# Designing a minibinder against a MazG-like protein

The target is an NTP pyrophosphohydrolase MazG-like domain-containing protein from Bacillota, and the sequence here may be a single domain of it. Its site is a helical surface that mixes leucines and alanines with polar and charged side chains.

Target sequence: MKELQAYTKDYQKEMGWEINSDNYAKSRESLLNNYLLLTTEVAEVAEELRKAFNFTQSKVQEGMDENEAFLIAKESIKQDIGKELADCLAYLLKFYNYFDIDLEESFYEKMLEVRVRKNKDL

The binder has 65 residues and meets the site with two helices and the loop between them.

Starting binder: HPLTFREQNEQYARKFVAKAKRLLAEGDDDMARGIARVYYSDAREFAKLALGDDDGEAFYQRLLQ

Here is the predicted structure of the unmutated complex.
């Protein structure tokens, strides 16, 4: 994860796609803009899922077993949903890099916290 | 010429209204409506980022027409 985060930071800097950190006004605009773009990429993931679900129901209407139909649908969207998920990750990494947060360290720290809370939320 | 922040967000507002409308035209089911709601909500926020709350809202409403 640290190598991926470093790669993405350098790539986004080269492309001029970093969240703006010049001052409050520009940072606010850039942060809100990138948040909104992240939500649109998540919606793109949902569109891929919808394609798979509609394919599955179409094949079930033709007489195919729904589990068989969905296995085909899942494979058919694999490449495109992978690209949409990569876009989501790239937007998340913009925020990690803007706030100087180590993704790998913060992720494992959060997972330890979630493990403890799981027992409390049951 | 590179787009200004205002121009870029106006284009995003237009893009995502159009995307929501196209999605619903392809099939108006519950999932399409849920996805389109996200696109509409984001388009409205892009419009407000571009033009401010009042002018952005007016622009967004015109895009819905």
């Amino acid at each position: 994860m640290k190598e991926l985060q470093a790669y993405t930071k350098d790539y986004q800097k080269e492309m001029g796609w970093e969240i703006n950190s010049d001052n409050y006004a520009k940072s606010r605009e850039s942060l809100l803009n990138n948040y909104l773009l992240l939500t649109t990429e998540v919606a793109e993931v949902a569109e891929e899922l919808r394609k798979a679900f509609n394919f599955t129901q179409s094949k079930v209407q033709e007489g195919m077993d729904e589990n068989e139909a969905f296995l085909i649908a899942k494979e058919s969207i694999k490449q495109d949903i992978g690209k949409e998920l990569a876009d989501c990750l790239a937007y998340l990494l913009k925020f990690y890099n803007y706030f100087d947060i180590d993704l790998e360290e913060s992720f494992y720290e959060k997972m330890l916290e979630v493990r403890v809370r799981k027992n409390k939320d049951l | 010429h590179p787009l200004t922040f205002r121009e870029q967000n106006e284009q995003y507002a237009r893009k995502f209204v159009a995307k929501a409308k196209r999605l619903l035209a392809e099939g108006d089911d519950d999932m399409a409506r849920g996805i389109a709601r996200v696109y509409y909500s984001d388009a409205r926020e892009f419009a407000k980022l571009a033009l401010g709350d009042d002018d952005g809202e007016a622009f967004y409403q015109r895009l819905l027409q």

All structures and outcomes here come from computer prediction, not measurement. Each trial makes a substitution in the template, meaning the best design so far.

## 1. Alanine in place of Val38

What happens with alanine in place of Val38, in the binder's second helix?

Prediction: Predicted binding is about the same. Valine rests against the target's Ala43, which the shorter alanine hardly reaches, so this contact seems to contribute little. The template keeps valine.

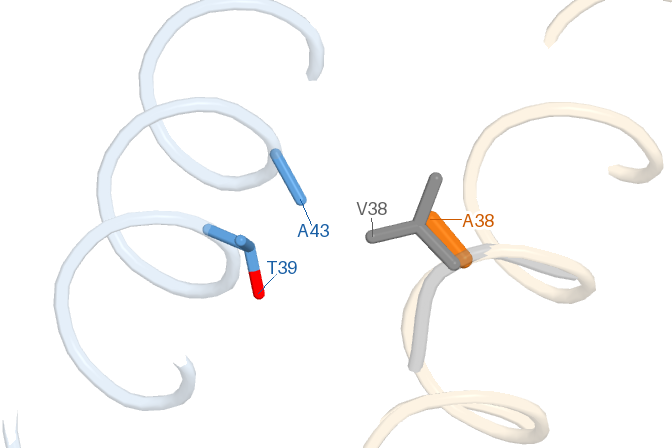
Alanine (orange) in place of binder Val38 (gray), with target Thr39 and Ala43 (blue). These views use one predicted model apiece and draw its polar contacts as dashes; only those that persist from model to model count as bonds in the text.

## 2. Serine in place of Tyr12

How does the binder fare with serine in place of Tyr12, in its first helix?

Prediction: It is predicted to bind about as well. Most of the contact with target Leu37 goes, while binder Leu49 gains one with target Glu29. The ring appears dispensable, but the template stays as it is.

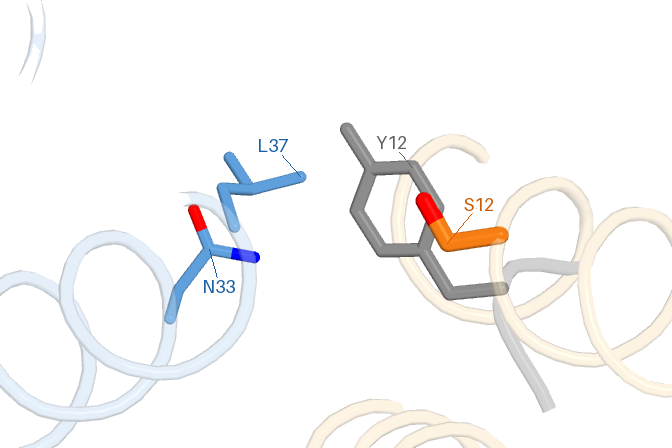
Serine in place of binder Tyr12, with target Asn33 and Leu37.

## 3. Tyrosine in place of Phe5

Tyrosine in place of Phe5 adds a hydroxyl to the binder's first helix. What follows?

Prediction: Little changes in predicted binding. Phenylalanine lies against target Glu29 and Asn33, whereas tyrosine keeps only the Glu29 contact. Either ring seems acceptable, and phenylalanine stays.

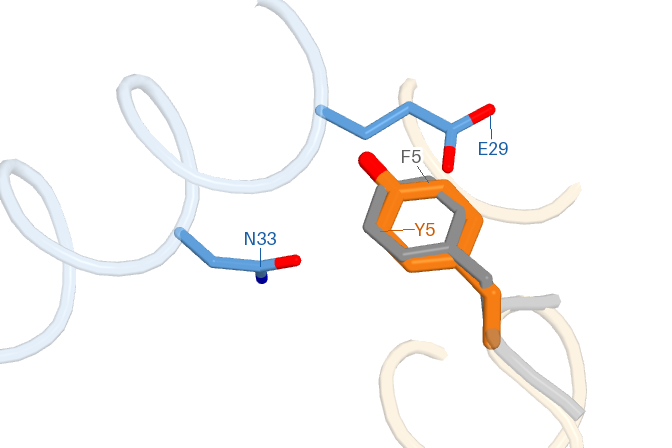
Tyrosine in place of binder Phe5, with target Glu29 and Asn33.

## 4. Histidine in place of Asp42

What does histidine in place of Asp42 do in the binder's second helix?

Prediction: Predicted binding is weaker. Like aspartate, histidine hydrogen-bonds to target Thr39 and touches Thr40, and it also reaches Leu36. The contacts alone do not explain the loss, though a compact carboxylate may suit the threonine hydroxyls better than a ring does. Aspartate stays.

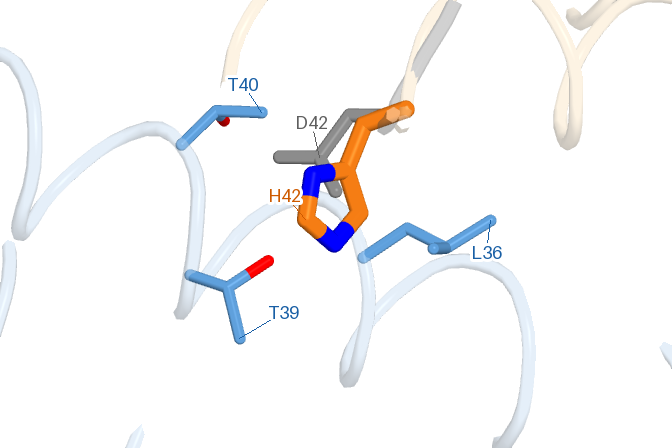
Histidine in place of binder Asp42, with target Leu36, Thr39 and Thr40.

## 5. Tyrosine in place of Asp29

In the binder's loop, what is the effect of tyrosine in place of Asp29?

Prediction: The variant is predicted to bind worse. Aspartate forms a salt bridge with target Arg50, which the uncharged tyrosine only grazes. Contacts appear elsewhere, including a bridge from binder Glu26 to that arginine, but they apparently fail to compensate. The substitution is dropped.

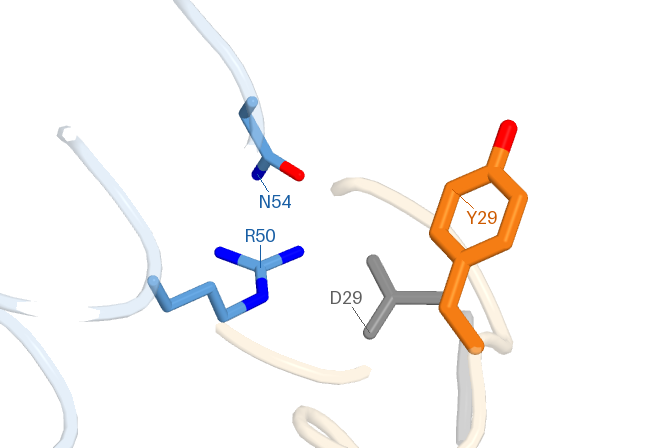
Tyrosine in place of binder Asp29, with target Arg50 and Asn54.

## 6. Lysine in place of Ile35

What comes of lysine in place of Ile35, in the binder's second helix?

Prediction: Predicted binding is far weaker. Isoleucine nestles against target Ala46, Glu47 and Arg50. With lysine, the binder cannot be placed reliably, so its contacts are unknown. A plausible cause is that a positive charge near the arginine replaces a snug hydrophobic fit. Isoleucine remains.

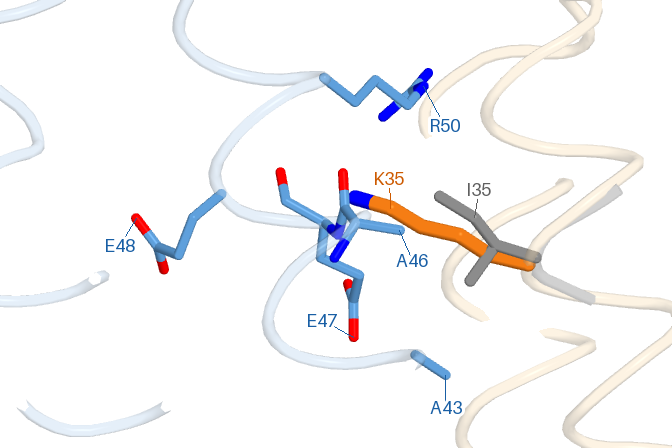
Lysine in place of binder Ile35, overlaid on the template's pose, with target Ala43, Ala46, Glu47, Glu48 and Arg50.

## 7. Phenylalanine in place of Tyr12

Phenylalanine in place of Tyr12 removes a hydroxyl from the binder's first helix. Does it matter?

Prediction: Predicted binding holds roughly level. Both rings lean on target Leu37. Together with the serine result, this suggests a tolerant position. The template retains tyrosine.

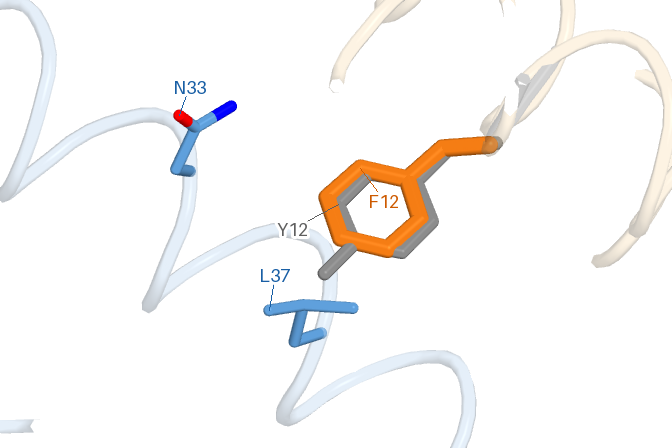
Phenylalanine in place of binder Tyr12, with target Asn33 and Leu37.

## 8. Aspartate in place of Ala32

How does the binder respond to aspartate in place of Ala32, early in its second helix?

Prediction: It is predicted to bind worse. Aspartate keeps alanine's contact with target Arg50 and adds a salt bridge. However, that arginine loses both its bridge to binder Asp29 and its hydrogen bond to the backbone of binder Gly27. The new charge may compete with the loop for the same partner. Alanine is kept.

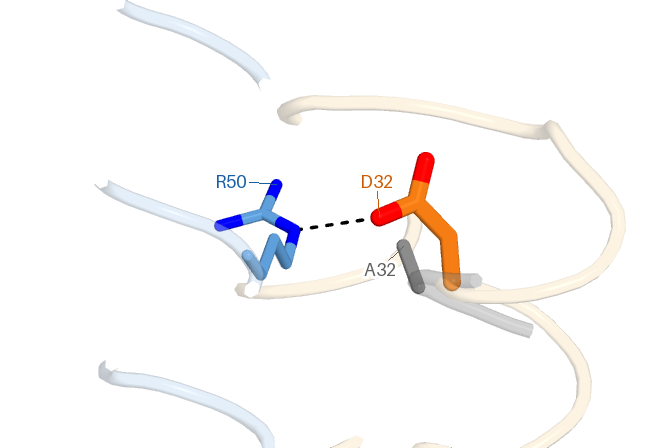
Aspartate in place of binder Ala32, with target Arg50.

## 9. Tyrosine in place of Gly27

What if the binder's loop has tyrosine in place of Gly27?

Prediction: Much weaker binding is predicted. Glycine's backbone hydrogen-bonds to target Arg50, while the variant's placement is too uncertain to read contacts from. Glycine permits backbone angles that other residues resist, and the loop may depend on that freedom. Glycine stays.

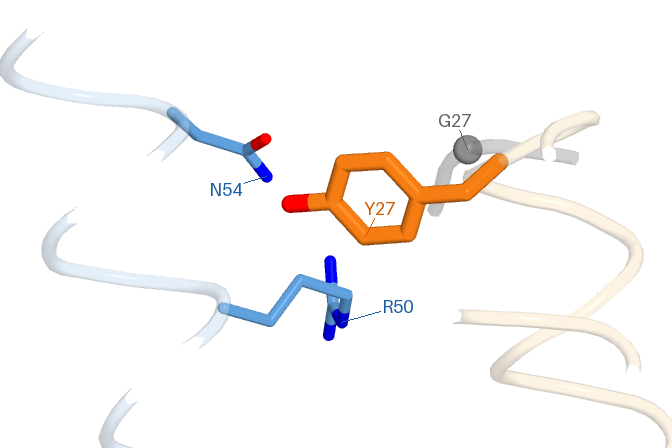
Tyrosine in place of binder Gly27, with target Arg50 and Asn54.

## 10. Asparagine in place of Phe16

What happens with asparagine in place of Phe16, in the binder's first helix?

Prediction: Predicted binding is far stronger. Phenylalanine presses against target Thr40, whereas asparagine hydrogen-bonds to it, so a small amide probably suits this hydroxyl better.

Neighboring contacts shift too and may contribute. Target Glu47 trades its salt bridge with binder Lys19 for one with Arg22 and gains contact with binder Leu23, although the like charge of binder Glu26 comes close. The hydrogen bond from binder Gly27 to target Arg50 is lost, and binder Asp42 now meets target Thr40 through hydrogen bonds instead of simple packing. This variant becomes the template.

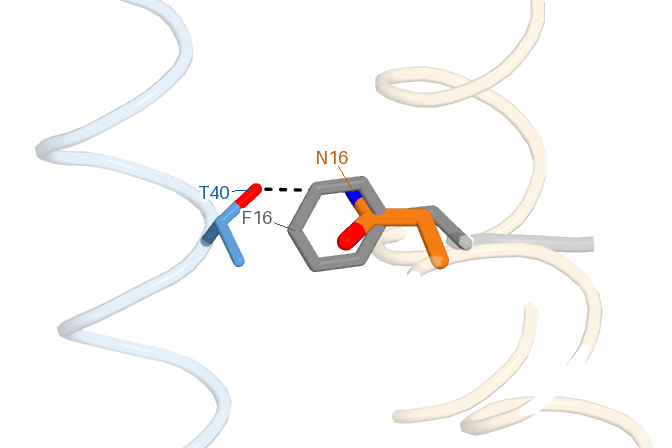
Asparagine in place of binder Phe16, with target Thr40.

## 11. Threonine in place of Asp42

With Asn16 now in the binder, what does threonine in place of its Asp42 do?

Prediction: The design is predicted to bind worse. In this template, aspartate touches target Leu36 and hydrogen-bonds to Thr39 and to both the side chain and backbone of Thr40. Threonine keeps the Leu36 and Thr39 interactions but loses those with Thr40, a likely cost. Binder Leu49 also parts from target Asn33 and Leu36, while binder Gly27 regains its bond to target Arg50. Aspartate is retained.

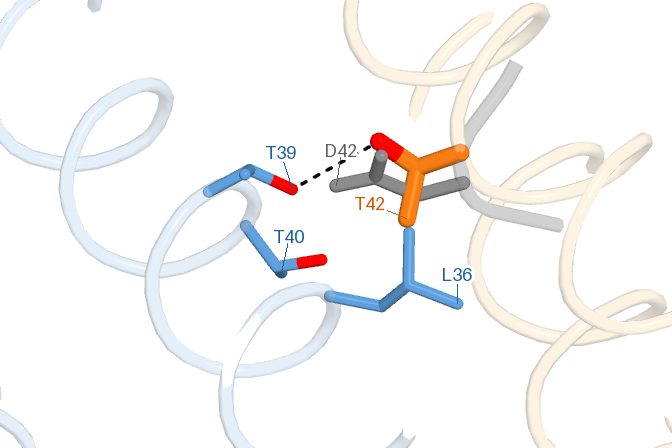
Threonine in place of binder Asp42, with target Leu36, Thr39 and Thr40.

## 12. Aspartate in place of Glu45

Aspartate in place of Glu45 shortens a side chain in the binder's second helix. What results?

Prediction: Predicted binding is essentially unchanged. Either acid touches target Leu36. Binder Leu49 again loses contact with target Asn33 and Leu36, which suggests that those losses are not the main cost in trial 11. Glutamate stays.

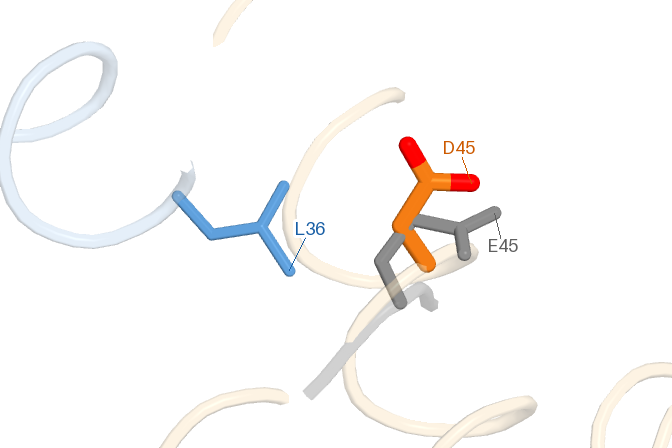
Aspartate in place of binder Glu45, with target Leu36.

## 13. Glutamine in place of Asp42

How does glutamine in place of Asp42 fare in the binder's second helix?

Prediction: This variant is predicted to bind far worse. Aspartate's hydrogen bonds vanish, and glutamine only brushes target Leu36, Thr39 and Thr40. Polarity alone seems insufficient, perhaps because the amide is too long and lacks the charge. The template is unchanged.

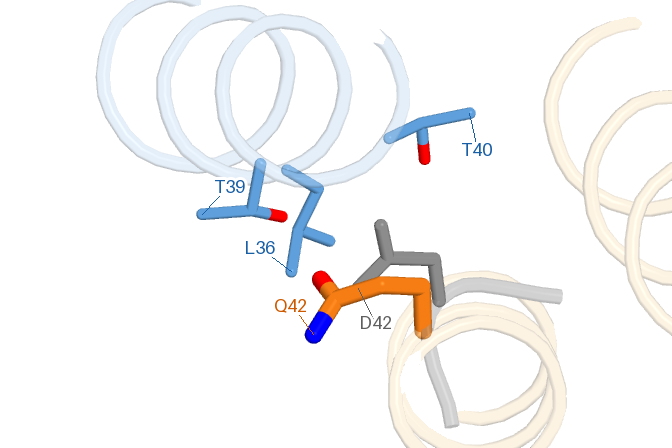
Glutamine in place of binder Asp42, with target Leu36, Thr39 and Thr40.

## 14. Valine in place of Ile35

Valine in place of Ile35 takes one carbon from the binder's second helix. Does it matter?

Prediction: Weaker binding is predicted. Isoleucine here spans target Ala43, Ala46, Glu47 and Arg50, while valine reaches only Ala43. Read alongside the lysine trial, this suggests that the position needs both hydrophobicity and reach. Isoleucine is kept.

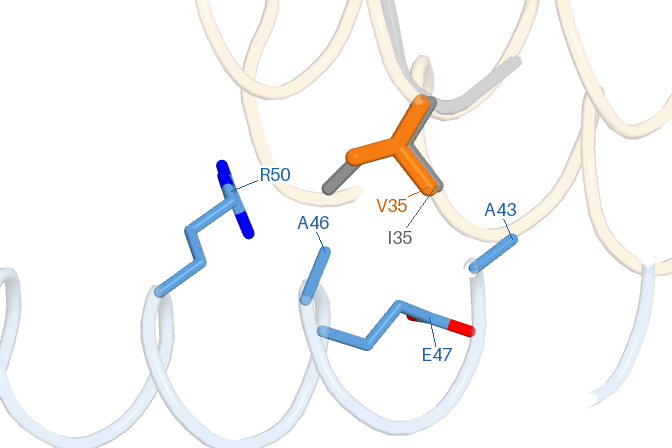
Valine in place of binder Ile35, with target Ala43, Ala46, Glu47 and Arg50.

## 15. Isoleucine in place of Asp42

What if the binder's second helix carries isoleucine in place of Asp42?

Prediction: Predicted binding is much weaker. Isoleucine sits against target Thr39 and Thr40 but cannot make aspartate's hydrogen bonds, probably leaving their hydroxyls covered and short of partners. Binder Phe5, Val38 and Tyr39 also lose contacts. Aspartate remains.

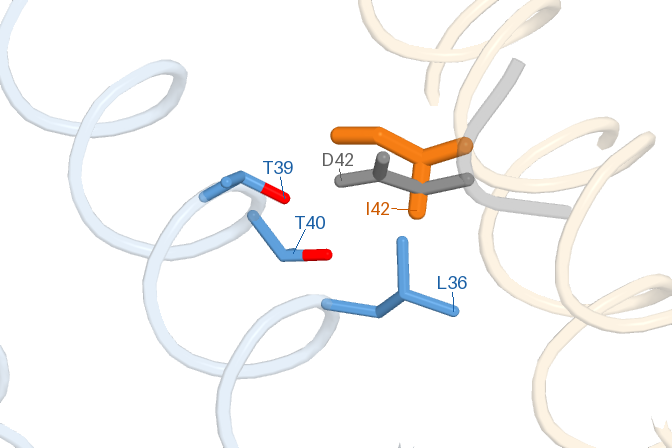
Isoleucine in place of binder Asp42, with target Leu36, Thr39 and Thr40.

## 16. Glutamine in place of Asn9

What is the effect of glutamine in place of Asn9, in the binder's first helix?

Prediction: The variant is predicted to bind better. Both amides hydrogen-bond to target Asn33, but glutamine also lies against it. Its extra methylene plausibly adds close contact while preserving the bond. The substitution is carried forward.

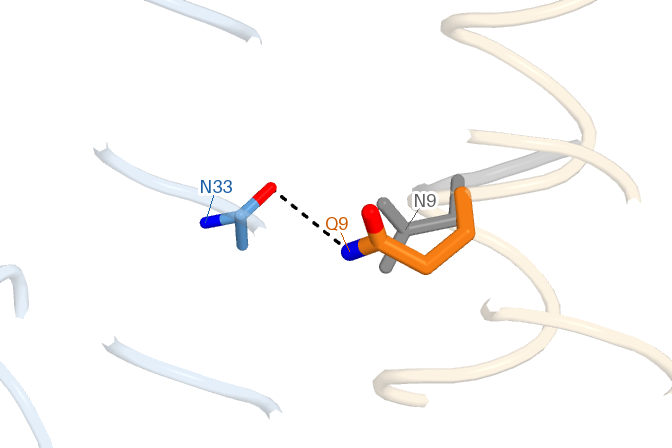
Glutamine in place of binder Asn9, with target Asn33.

## What this target wants from a binder

The best design has glutamine in place of Asn9 and asparagine in place of Phe16. It is predicted to bind far better than the starting binder, and its interface is modelled with confidence.

Final binder: HPLTFREQQEQYARKNVAKAKRLLAEGDDDMARGIARVYYSDAREFAKLALGDDDGEAFYQRLLQ

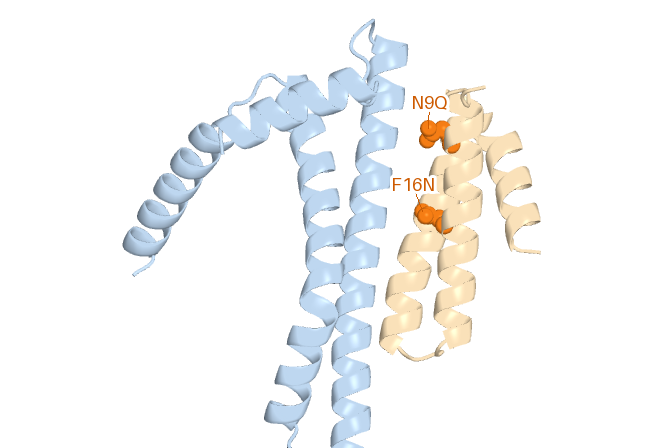
The final complex, with the target pale blue, the binder pale orange, and binder Gln9 and Asn16 as orange spheres.

The predictions favor hydrogen-bonding partners of suitable length for the target's neutral polar residues: binder Gln9 for target Asn33, Asn16 for target Thr40, and Asp42 for target Thr39 and Thr40. At binder position 42, aspartate is preferred to histidine and threonine, and strongly preferred to glutamine and isoleucine.

Around target Arg50, they favor a binder with the hydrophobic reach of Ile35, a small Ala32, and a loop containing Gly27 and the acidic Asp29. They argue against lysine or valine at position 35, tyrosine at either loop position, and an added aspartate at 32.

Binder positions 5, 12, 38 and 45 tolerate the substitutions tried. Binder Met31, Tyr39 and Phe46 also line the modelled interface, but their importance is untested.